The target is a CHAD domain-containing protein from the FCB group.

Target sequence: MALDATGTVPLDYSLKLEIKFPGGLPSRKATVAILRHLTSVMRANEEGIKADLDREFLHDFRVAVRKVRSALAQIKGVFPPEFTAQFRTDMASIGRSTNRLSDLDVYLLNREEYVELVPEHLRPGVDTLFSYLTSARKRKKGRVKRYLNNAAYRDTISHWE

Starting binder: LKKKLRKAEKKFRRIFKKFERYEKAFKKRGNDKKIKKMLSQKYLAPIFFRKLERVEERIDDDDDEDDLEEEIDRISFMFDILERFVEKKIMQ

Modelled complex:
């Protein structure tokens, strides 16, 4: 019976490892392991993003994307250049597809900061602005959910696993 | 990175100067006056500028350039949102 179907395997939805390549070219095997780990972090957060359970799912997903991109920028000579370039392009596209939702989450989280900074008679203006932001977030969420379910994304992430 | 920060600062100044030009359109809609006032130099405009100042402080503290670039882009996106929001309210 496989343990990968239990809660014991996917216990860490955040990436805590700092990945650096100090001057020496890492082994191909070590590089593959790091990239597979980061991709698994992305996969672990997908369902939380689609179900809109907690903004931390999208945050952790995007941190993993950034770390893959950083690692790929540092690993000249480990893989064929075409492979590295395609991977970097795919990860940049994933980052762009989710960045606006992430930005809106940051601003919506801080709503009360803005409410506290205006007199009460101006609060309807703040409420109107944040209603606009909430509507924009709904559109971006729907777009991200469709993106994560899209065959092109699914093929991309499966290719790099 | 400081050059990208100054570009975002110029966008901020351009957009809020543009809001002043909409003054007569705001006079026709009472709720729009509350929106203009809340975004003014007296209330929310300095908060957005303060976010840019915090990024500058983090640059001086030698924080991660990729994180700082993302924060500048996020602030610039908010400025784009504010511009669209105000324009939409004027057109209503």
């Amino acid at each position: 019976m496989a343990l990968d179907a239990t809660g014991t395997v996917p216990l860490d939805y955040s990436l805590k490892l700092e990945i650096k390549f100090p001057g020496g070219l890492p082994s191909r095997k070590a590089t593959v392991a790091i990239l597979r780990h980061l991709t698994s972090v992305m996969r672990a957060n997908e369902e939380g993003i689609k179900a809109d359970l907690d903004r931390e799912f999208l945050h952790d997903f995007r941190v993993a994307v950034r770390k893959v991109r950083s690692a790929l920028a540092q690993i000249k000579g480990v893989f064929p250049p075409e492979f590295t370039a395609q991977f970097r392009t795919d990860m940049a596209s994933i980052g762009r597809s989710t960045n606006r939702l992430s930005d809106l989450d940051v601003y919506l989280l801080n709503r009360e900061e803005y409410v506290e900074l205006v007199p009460e008679h101006l609060r309807p203006g703040v409420d109107t602005l944040f209603s606009y932001l909430t509507s924009a977030r709904k559109r971006k969420k729907g777009r991200v959910k469709r993106y994560l379910n899209n065959a092109a994304y699914r093929d991309t992430i499966s290719h790099w696993e | 990175l400081k050059k990208k920060l100054r570009k975002a600062e110029k966008k901020f100044r351009r957009i809020f100067k543009k809001f002043e030009r909409y003054e007569k359109a705001f006079k026709k809609r009472g709720n729009d006056k509350k929106i203009k006032k809340m975004l003014s130099q007296k209330y929310l405009a300095p908060i957005f500028f303060r976010k840019l100042e915090r990024v500058e402080e983090r640059i001086d503290d030698d924080d991660d350039e990729d994180d700082l670039e993302e924060e500048i882009d996020r602030i610039s996106f908010m400025f784009d949102i504010l511009e669209r929001f105000v324009e939409k309210k004027i057109m209503q």

Every structure and binding outcome here is a computed prediction, not a measurement.

Would I47Y, D67L and F77I together disrupt binding? No, predicted binding looks undisturbed, and the starting design remains the reference. The binder's Tyr47 keeps its predecessor's contact with target Leu117, reaches Tyr114 and hydrogen-bonds to Glu113. However, Leu67 gives up a salt bridge to target Arg66, and Ile77 touches only Arg100, where phenylalanine also covered Asp103 and Leu104. Gains and losses may cancel, though the binder also shifts position.

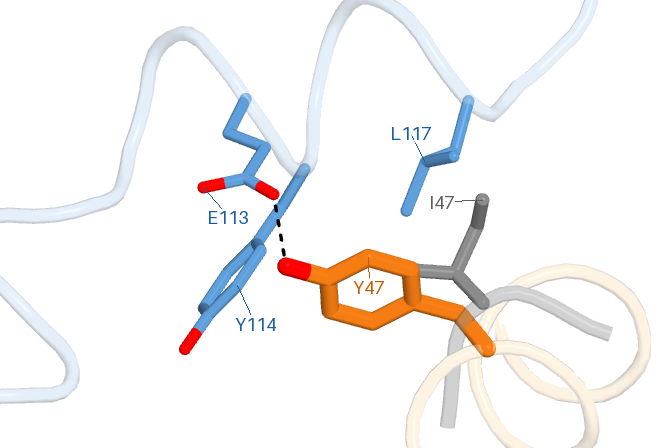
I47Y beside target Glu113, Tyr114 and Leu117, with the old side chain gray, the new one orange and the target's residues blue. These views use one predicted model apiece and draw its polar contacts as dashes; only those that persist from model to model count as bonds in the text.

Is the variant with K34V, L44V and R74F better, worse or tied? Far worse, by prediction, and with no reliable placement its new contacts are unknown. In the reference, binder Lys34 rests on target Leu122 and Pro124, and Leu44 on Tyr114, Leu117 and Val118. Binder Arg74 lies against target Val106 and Tyr107 and forms a salt bridge with Asp103. Valine's shorter reach and phenylalanine's lack of charge could both contribute.

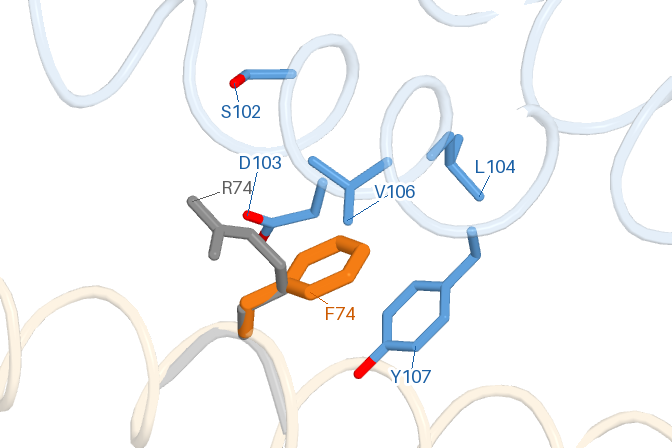
R74F, laid onto the earlier design's pose, near target Asp103, Val106 and Tyr107.

Which way does affinity move with S40A? Upward in the prediction, and this variant becomes the reference. In the binder's second helix, Ser40 has no lasting contact, whereas Ala40 nestles against target Leu122 and Gly125. Glycine leaves room for a close approach, which a small, nonpolar, helix-friendly residue probably suits. Binder Lys34, Lys37 and Met38 lose contacts here, while Gln41 gains a hydrogen bond to the Gly125 backbone and Leu44 reaches target Val126.

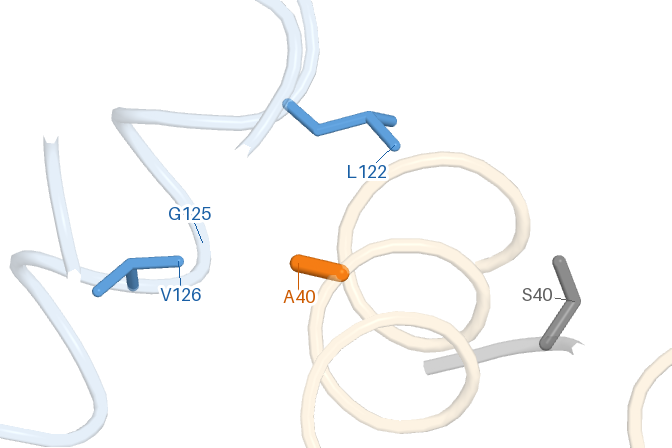
S40A, with the old binder laid onto the new pose, beside target Leu122, Gly125 and Val126.

Will Y43E, D67P and F85V let the binder engage the target more strongly? No, about as strongly in the model, so they are set aside. Binder Glu43 keeps target Pro119 but loses Val118, and Val85 keeps Leu129 and Tyr132 but loses Thr128. Pro67 replaces an aspartate that only grazes the target in this reference. New contacts, such as binder Met78 with target Leu129, may compensate for the smaller side chains.

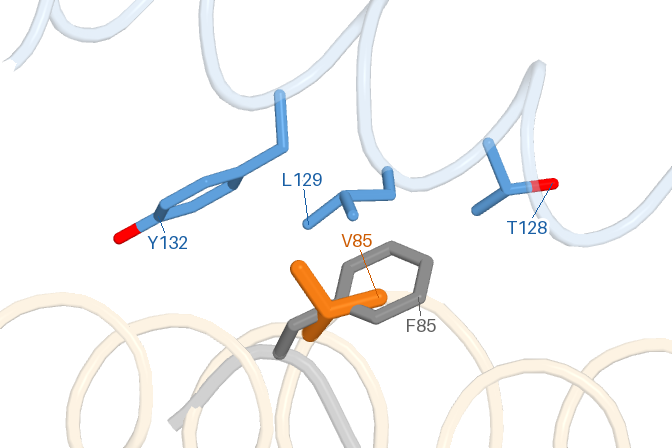
F85V beside target Thr128, Leu129 and Tyr132.

Would a variant with E70L, R74K and I75F be preferred over the reference? No, the reference is predicted to bind better. In the binder's third helix, Leu70 still touches target Arg66 but cannot form glutamate's salt bridges to Arg62 and Arg66. Lys74 preserves arginine's packing and backbone hydrogen bond to target Tyr107, yet loses the Asp103 salt bridge despite its positive charge. Position 75 hardly meets the target either way, so the lost charge pairs are the likeliest cause.

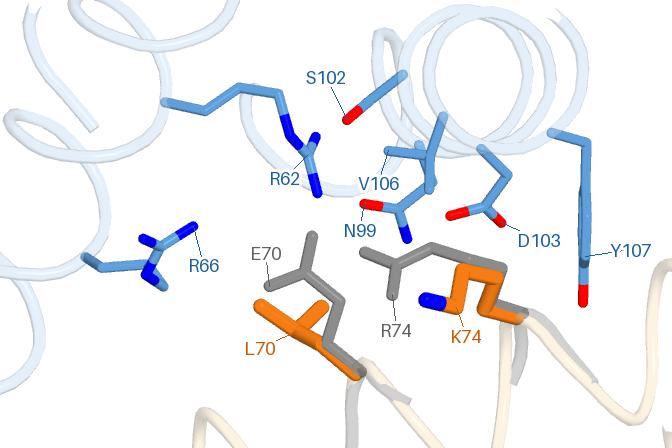
R74K and E70L near target Arg62, Arg66, Asp103 and Tyr107.

Might K10R be expected to weaken binding? No, binding should be similar, and the reference stands. Position 10 lies in the binder's first helix, where neither lysine nor arginine makes steady contact with the target.

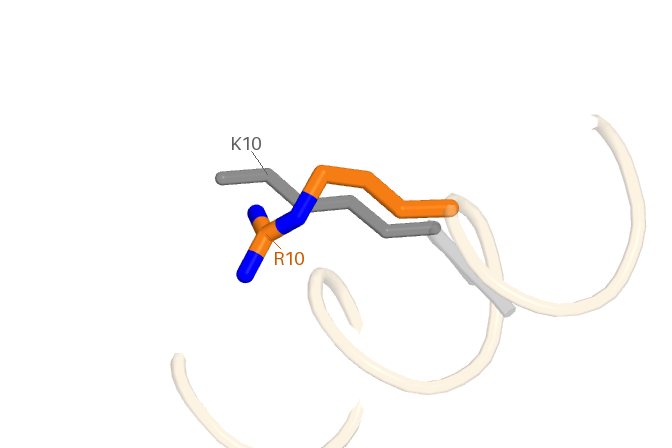
K10R, with no target residue close enough to be drawn.

Would Q41R, Y43L and L44Q disrupt binding? Yes, predicted binding is severely disrupted, and no dependable pose emerges. In the reference, binder Gln41 hydrogen-bonds to the target's Gly125 backbone, Tyr43 covers Val118 and Pro119, and Leu44 sits against Val118 and Val126. Polar glutamine between two valines is a plausible mismatch, though the other changes may share the blame.

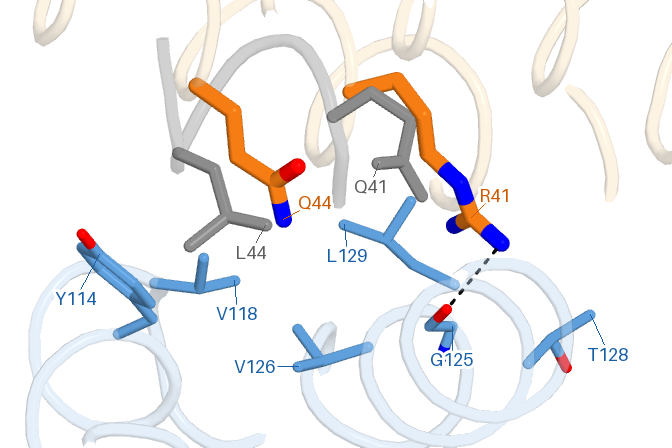
L44Q and Q41R near target Val118, Gly125 and Val126.

Do Q41N, E70K and F77W come out better, worse or tied? Worse, as computed. Binder Asn41, shorter than glutamine, loses the hydrogen bond to target Gly125. Lys70 puts a positive charge beside target Arg62 and Arg66, replacing two salt bridges with likely repulsion. Trp77 touches the same target residues as phenylalanine, so the contacts point mainly to the other two changes.

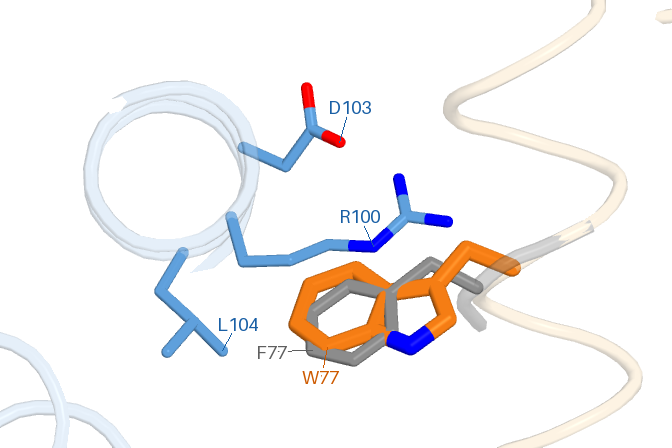
F77W beside target Arg100, Asp103 and Leu104.

Where does affinity go with K37L, K51E and F77Y? Predicted affinity rises, and all three enter the reference. Binder Leu37 lies against target Gly125 and Thr128, where lysine had no lasting hold. Glu51 adds a hydrogen bond to target Tyr114, which lysine merely leaned on, and Tyr77 retains phenylalanine's partners. Added nonpolar packing and the new bond could both help, but their shares cannot be separated.

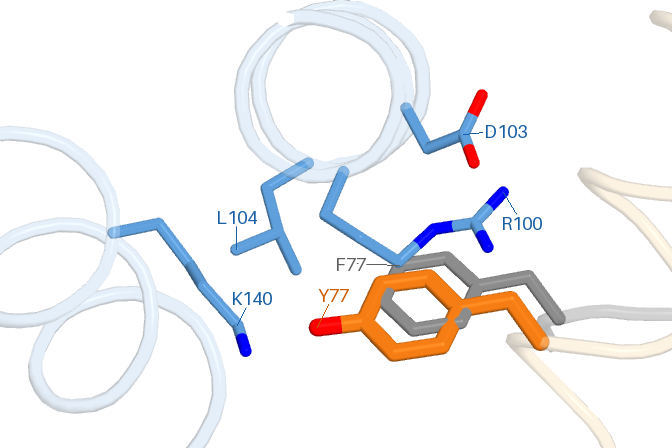
F77Y near target Arg100, Asp103, Leu104 and Lys140.

Will L39E, I47V and D67N make the binder hold on more strongly? No, the modelled strength is about the same, and none is kept. Binder Glu39 makes fuller contact with target Leu122, while the shorter Val47 keeps Tyr114 but loses Leu117. Neutral Asn67 drops the salt bridge that aspartate makes to target Arg66 in this reference, again suggesting that this pairing is dispensable.

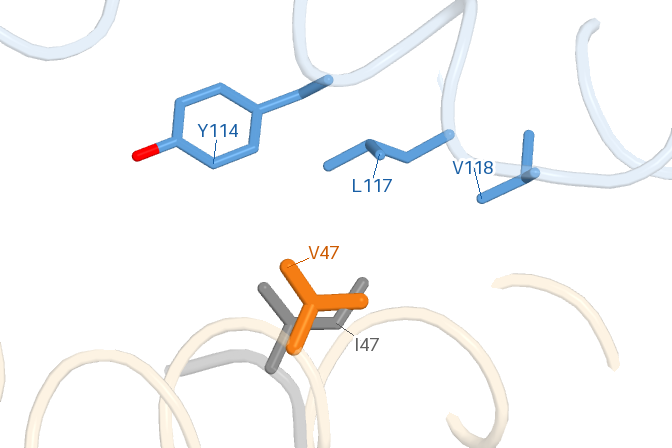
I47V beside target Tyr114, Leu117 and Val118.

Would F48I, D66L and D67I be preferred to the reference? Yes, this variant is predicted to bind better and takes its place. Binder Leu66 packs against target Arg66, Arg69 and Ser70, where aspartate only brushed Arg69. Binder Ile67 trades the salt bridge for packing on target Arg66. Arginine's long side chain offers surface for nonpolar neighbours, which may explain the gain. It comes even though binder Ile48 largely withdraws from target Tyr107 and Tyr114, and Leu44 moves from the two valines to Tyr114.

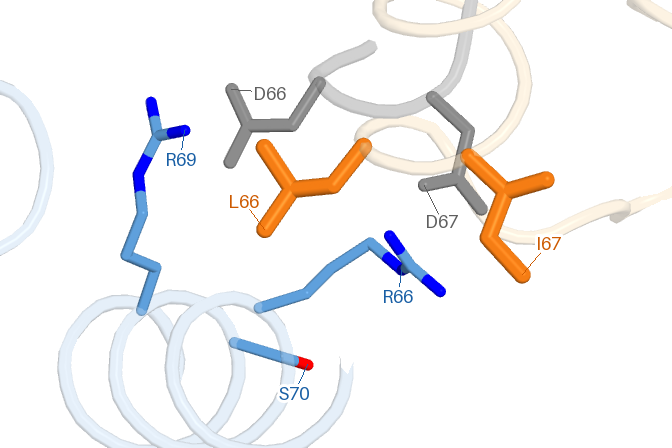
D66L and D67I beside target Arg66, Arg69 and Ser70.

Might K36L, I67D and I81V be expected to bind more poorly? Yes, far poorer binding is expected. Binder Asp67 restores the salt bridge to target Arg66, to no evident benefit, and Val81 keeps Tyr132 but no longer reaches Leu133. Binder Leu36 moves onto target Gly125 and Thr128, while Leu37 loses Gly125 and Ala40 loses both its partners. The second helix appears to reseat, which may matter as much as the shortened side chain at 81.

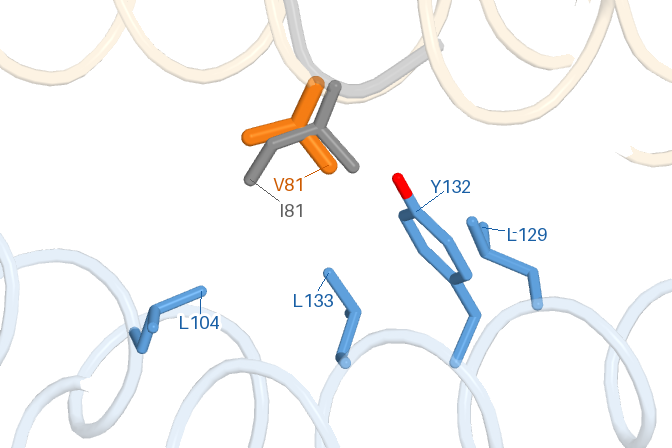
I81V near target Leu129, Tyr132 and Leu133.

Would K10R, E57K and L82M disrupt binding? No, it looks undisturbed in the prediction, and the reference is retained. Binder positions 10 and 57 have no steady partner before or after. Met82 meets target Leu129 as leucine does, a similar nonpolar fit. Binder Arg74 loses its backbone hydrogen bond to target Tyr107 at no apparent cost.

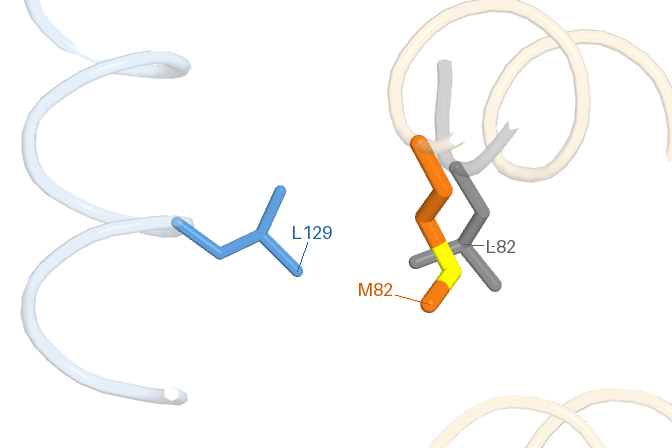
L82M beside target Leu129.

Is a variant carrying L37E, L66V and R84A better, worse or tied? Worse, according to the model. Binder Glu37 gives up leucine's contacts with target Gly125 and Thr128. Binder Val66 reaches only target Arg66, losing Arg69 and Ser70, and neighbouring Ile67 loses its packing too. Position 84 only skims target Tyr132 in either form, so the two lost leucines probably account for the decline.

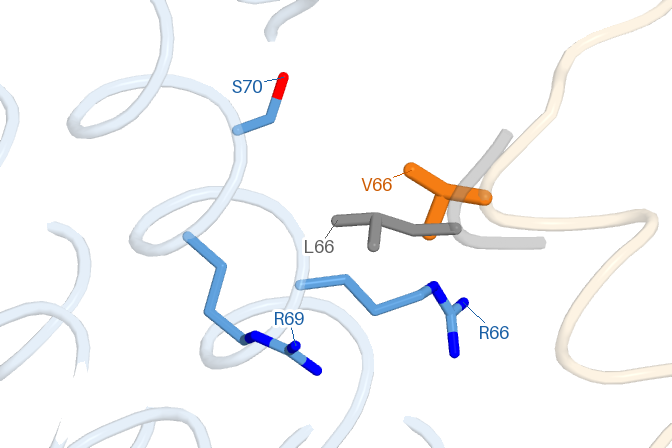
L66V beside target Arg66, Arg69 and Ser70.

Which way does affinity move with R74M, I75V and Y77D? Sharply downward, by prediction. Binder Met74 keeps arginine's packing but cannot form the salt bridge to target Asp103. Binder Asp77 gains a salt bridge to target Arg100, but loses Leu104 and brings its negative charge close to Asp103. Val75 stays marginal, while binder Glu51 loses target Tyr114. Leaving Asp103 with a like charge in place of its partner is a plausible cause.

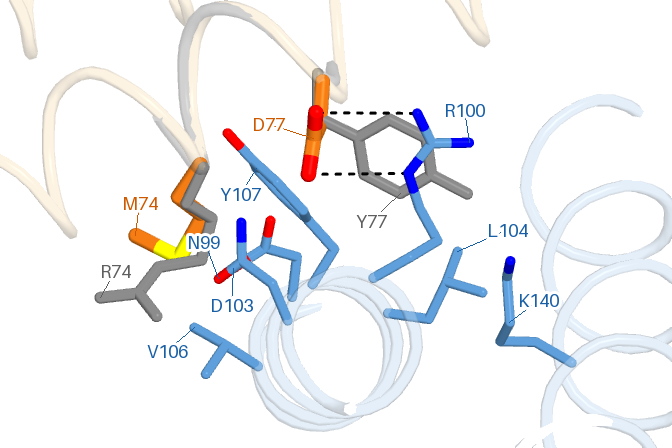
R74M and Y77D near target Arg100, Asp103, Leu104 and Tyr107.

The best design overall carries S40A, K37L, K51E, F77Y, F48I, D66L and D67I. It is predicted to bind far better than the start, with a confidently modelled interface.

Final binder: LKKKLRKAEKKFRRIFKKFERYEKAFKKRGNDKKIKLMLAQKYLAPIIFRELERVEERIDDDDDELILEEEIDRISYMFDILERFVEKKIMQ

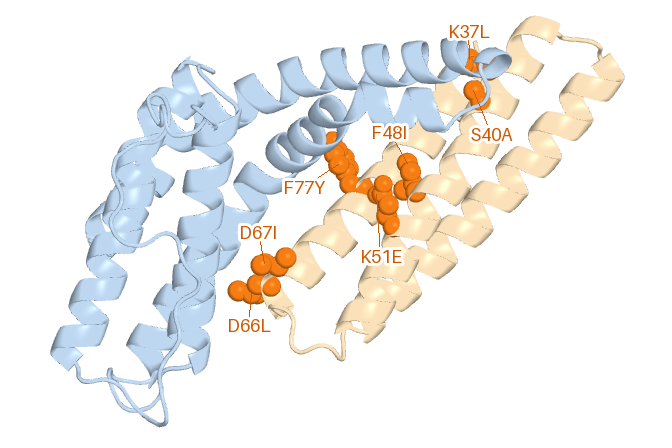
The final complex, with the target pale blue, the binder pale orange and side chains that differ from the start as orange spheres.

What does this target want from a binder? Along the binder's second helix, the predictions favor alanine at 40, the only improvement traced to a single change, and leucine at 37, both facing target Gly125. They also favor keeping Gln41 for its backbone hydrogen bond, with nonpolar Leu44 and hydrogen-bonding Glu51 against target Tyr114.

Along the third helix, they favor nonpolar Leu66 and Ile67 against target Arg66, Glu70 paired with target Arg62 and Arg66, and Arg74 paired with target Asp103. An aromatic ring at binder position 77 covers target Leu104, and Ile81, Leu82 and Phe85 cover the patch formed by target Leu129, Tyr132 and Leu133. Binder positions 43, 47, 82 and 85 allow some variation.

The predictions argue against replacing binder Glu70 or Arg74, placing acids at 37 or 77, shortening 66 or 81, or making 44 small or polar, although each warning comes from changes made in combination.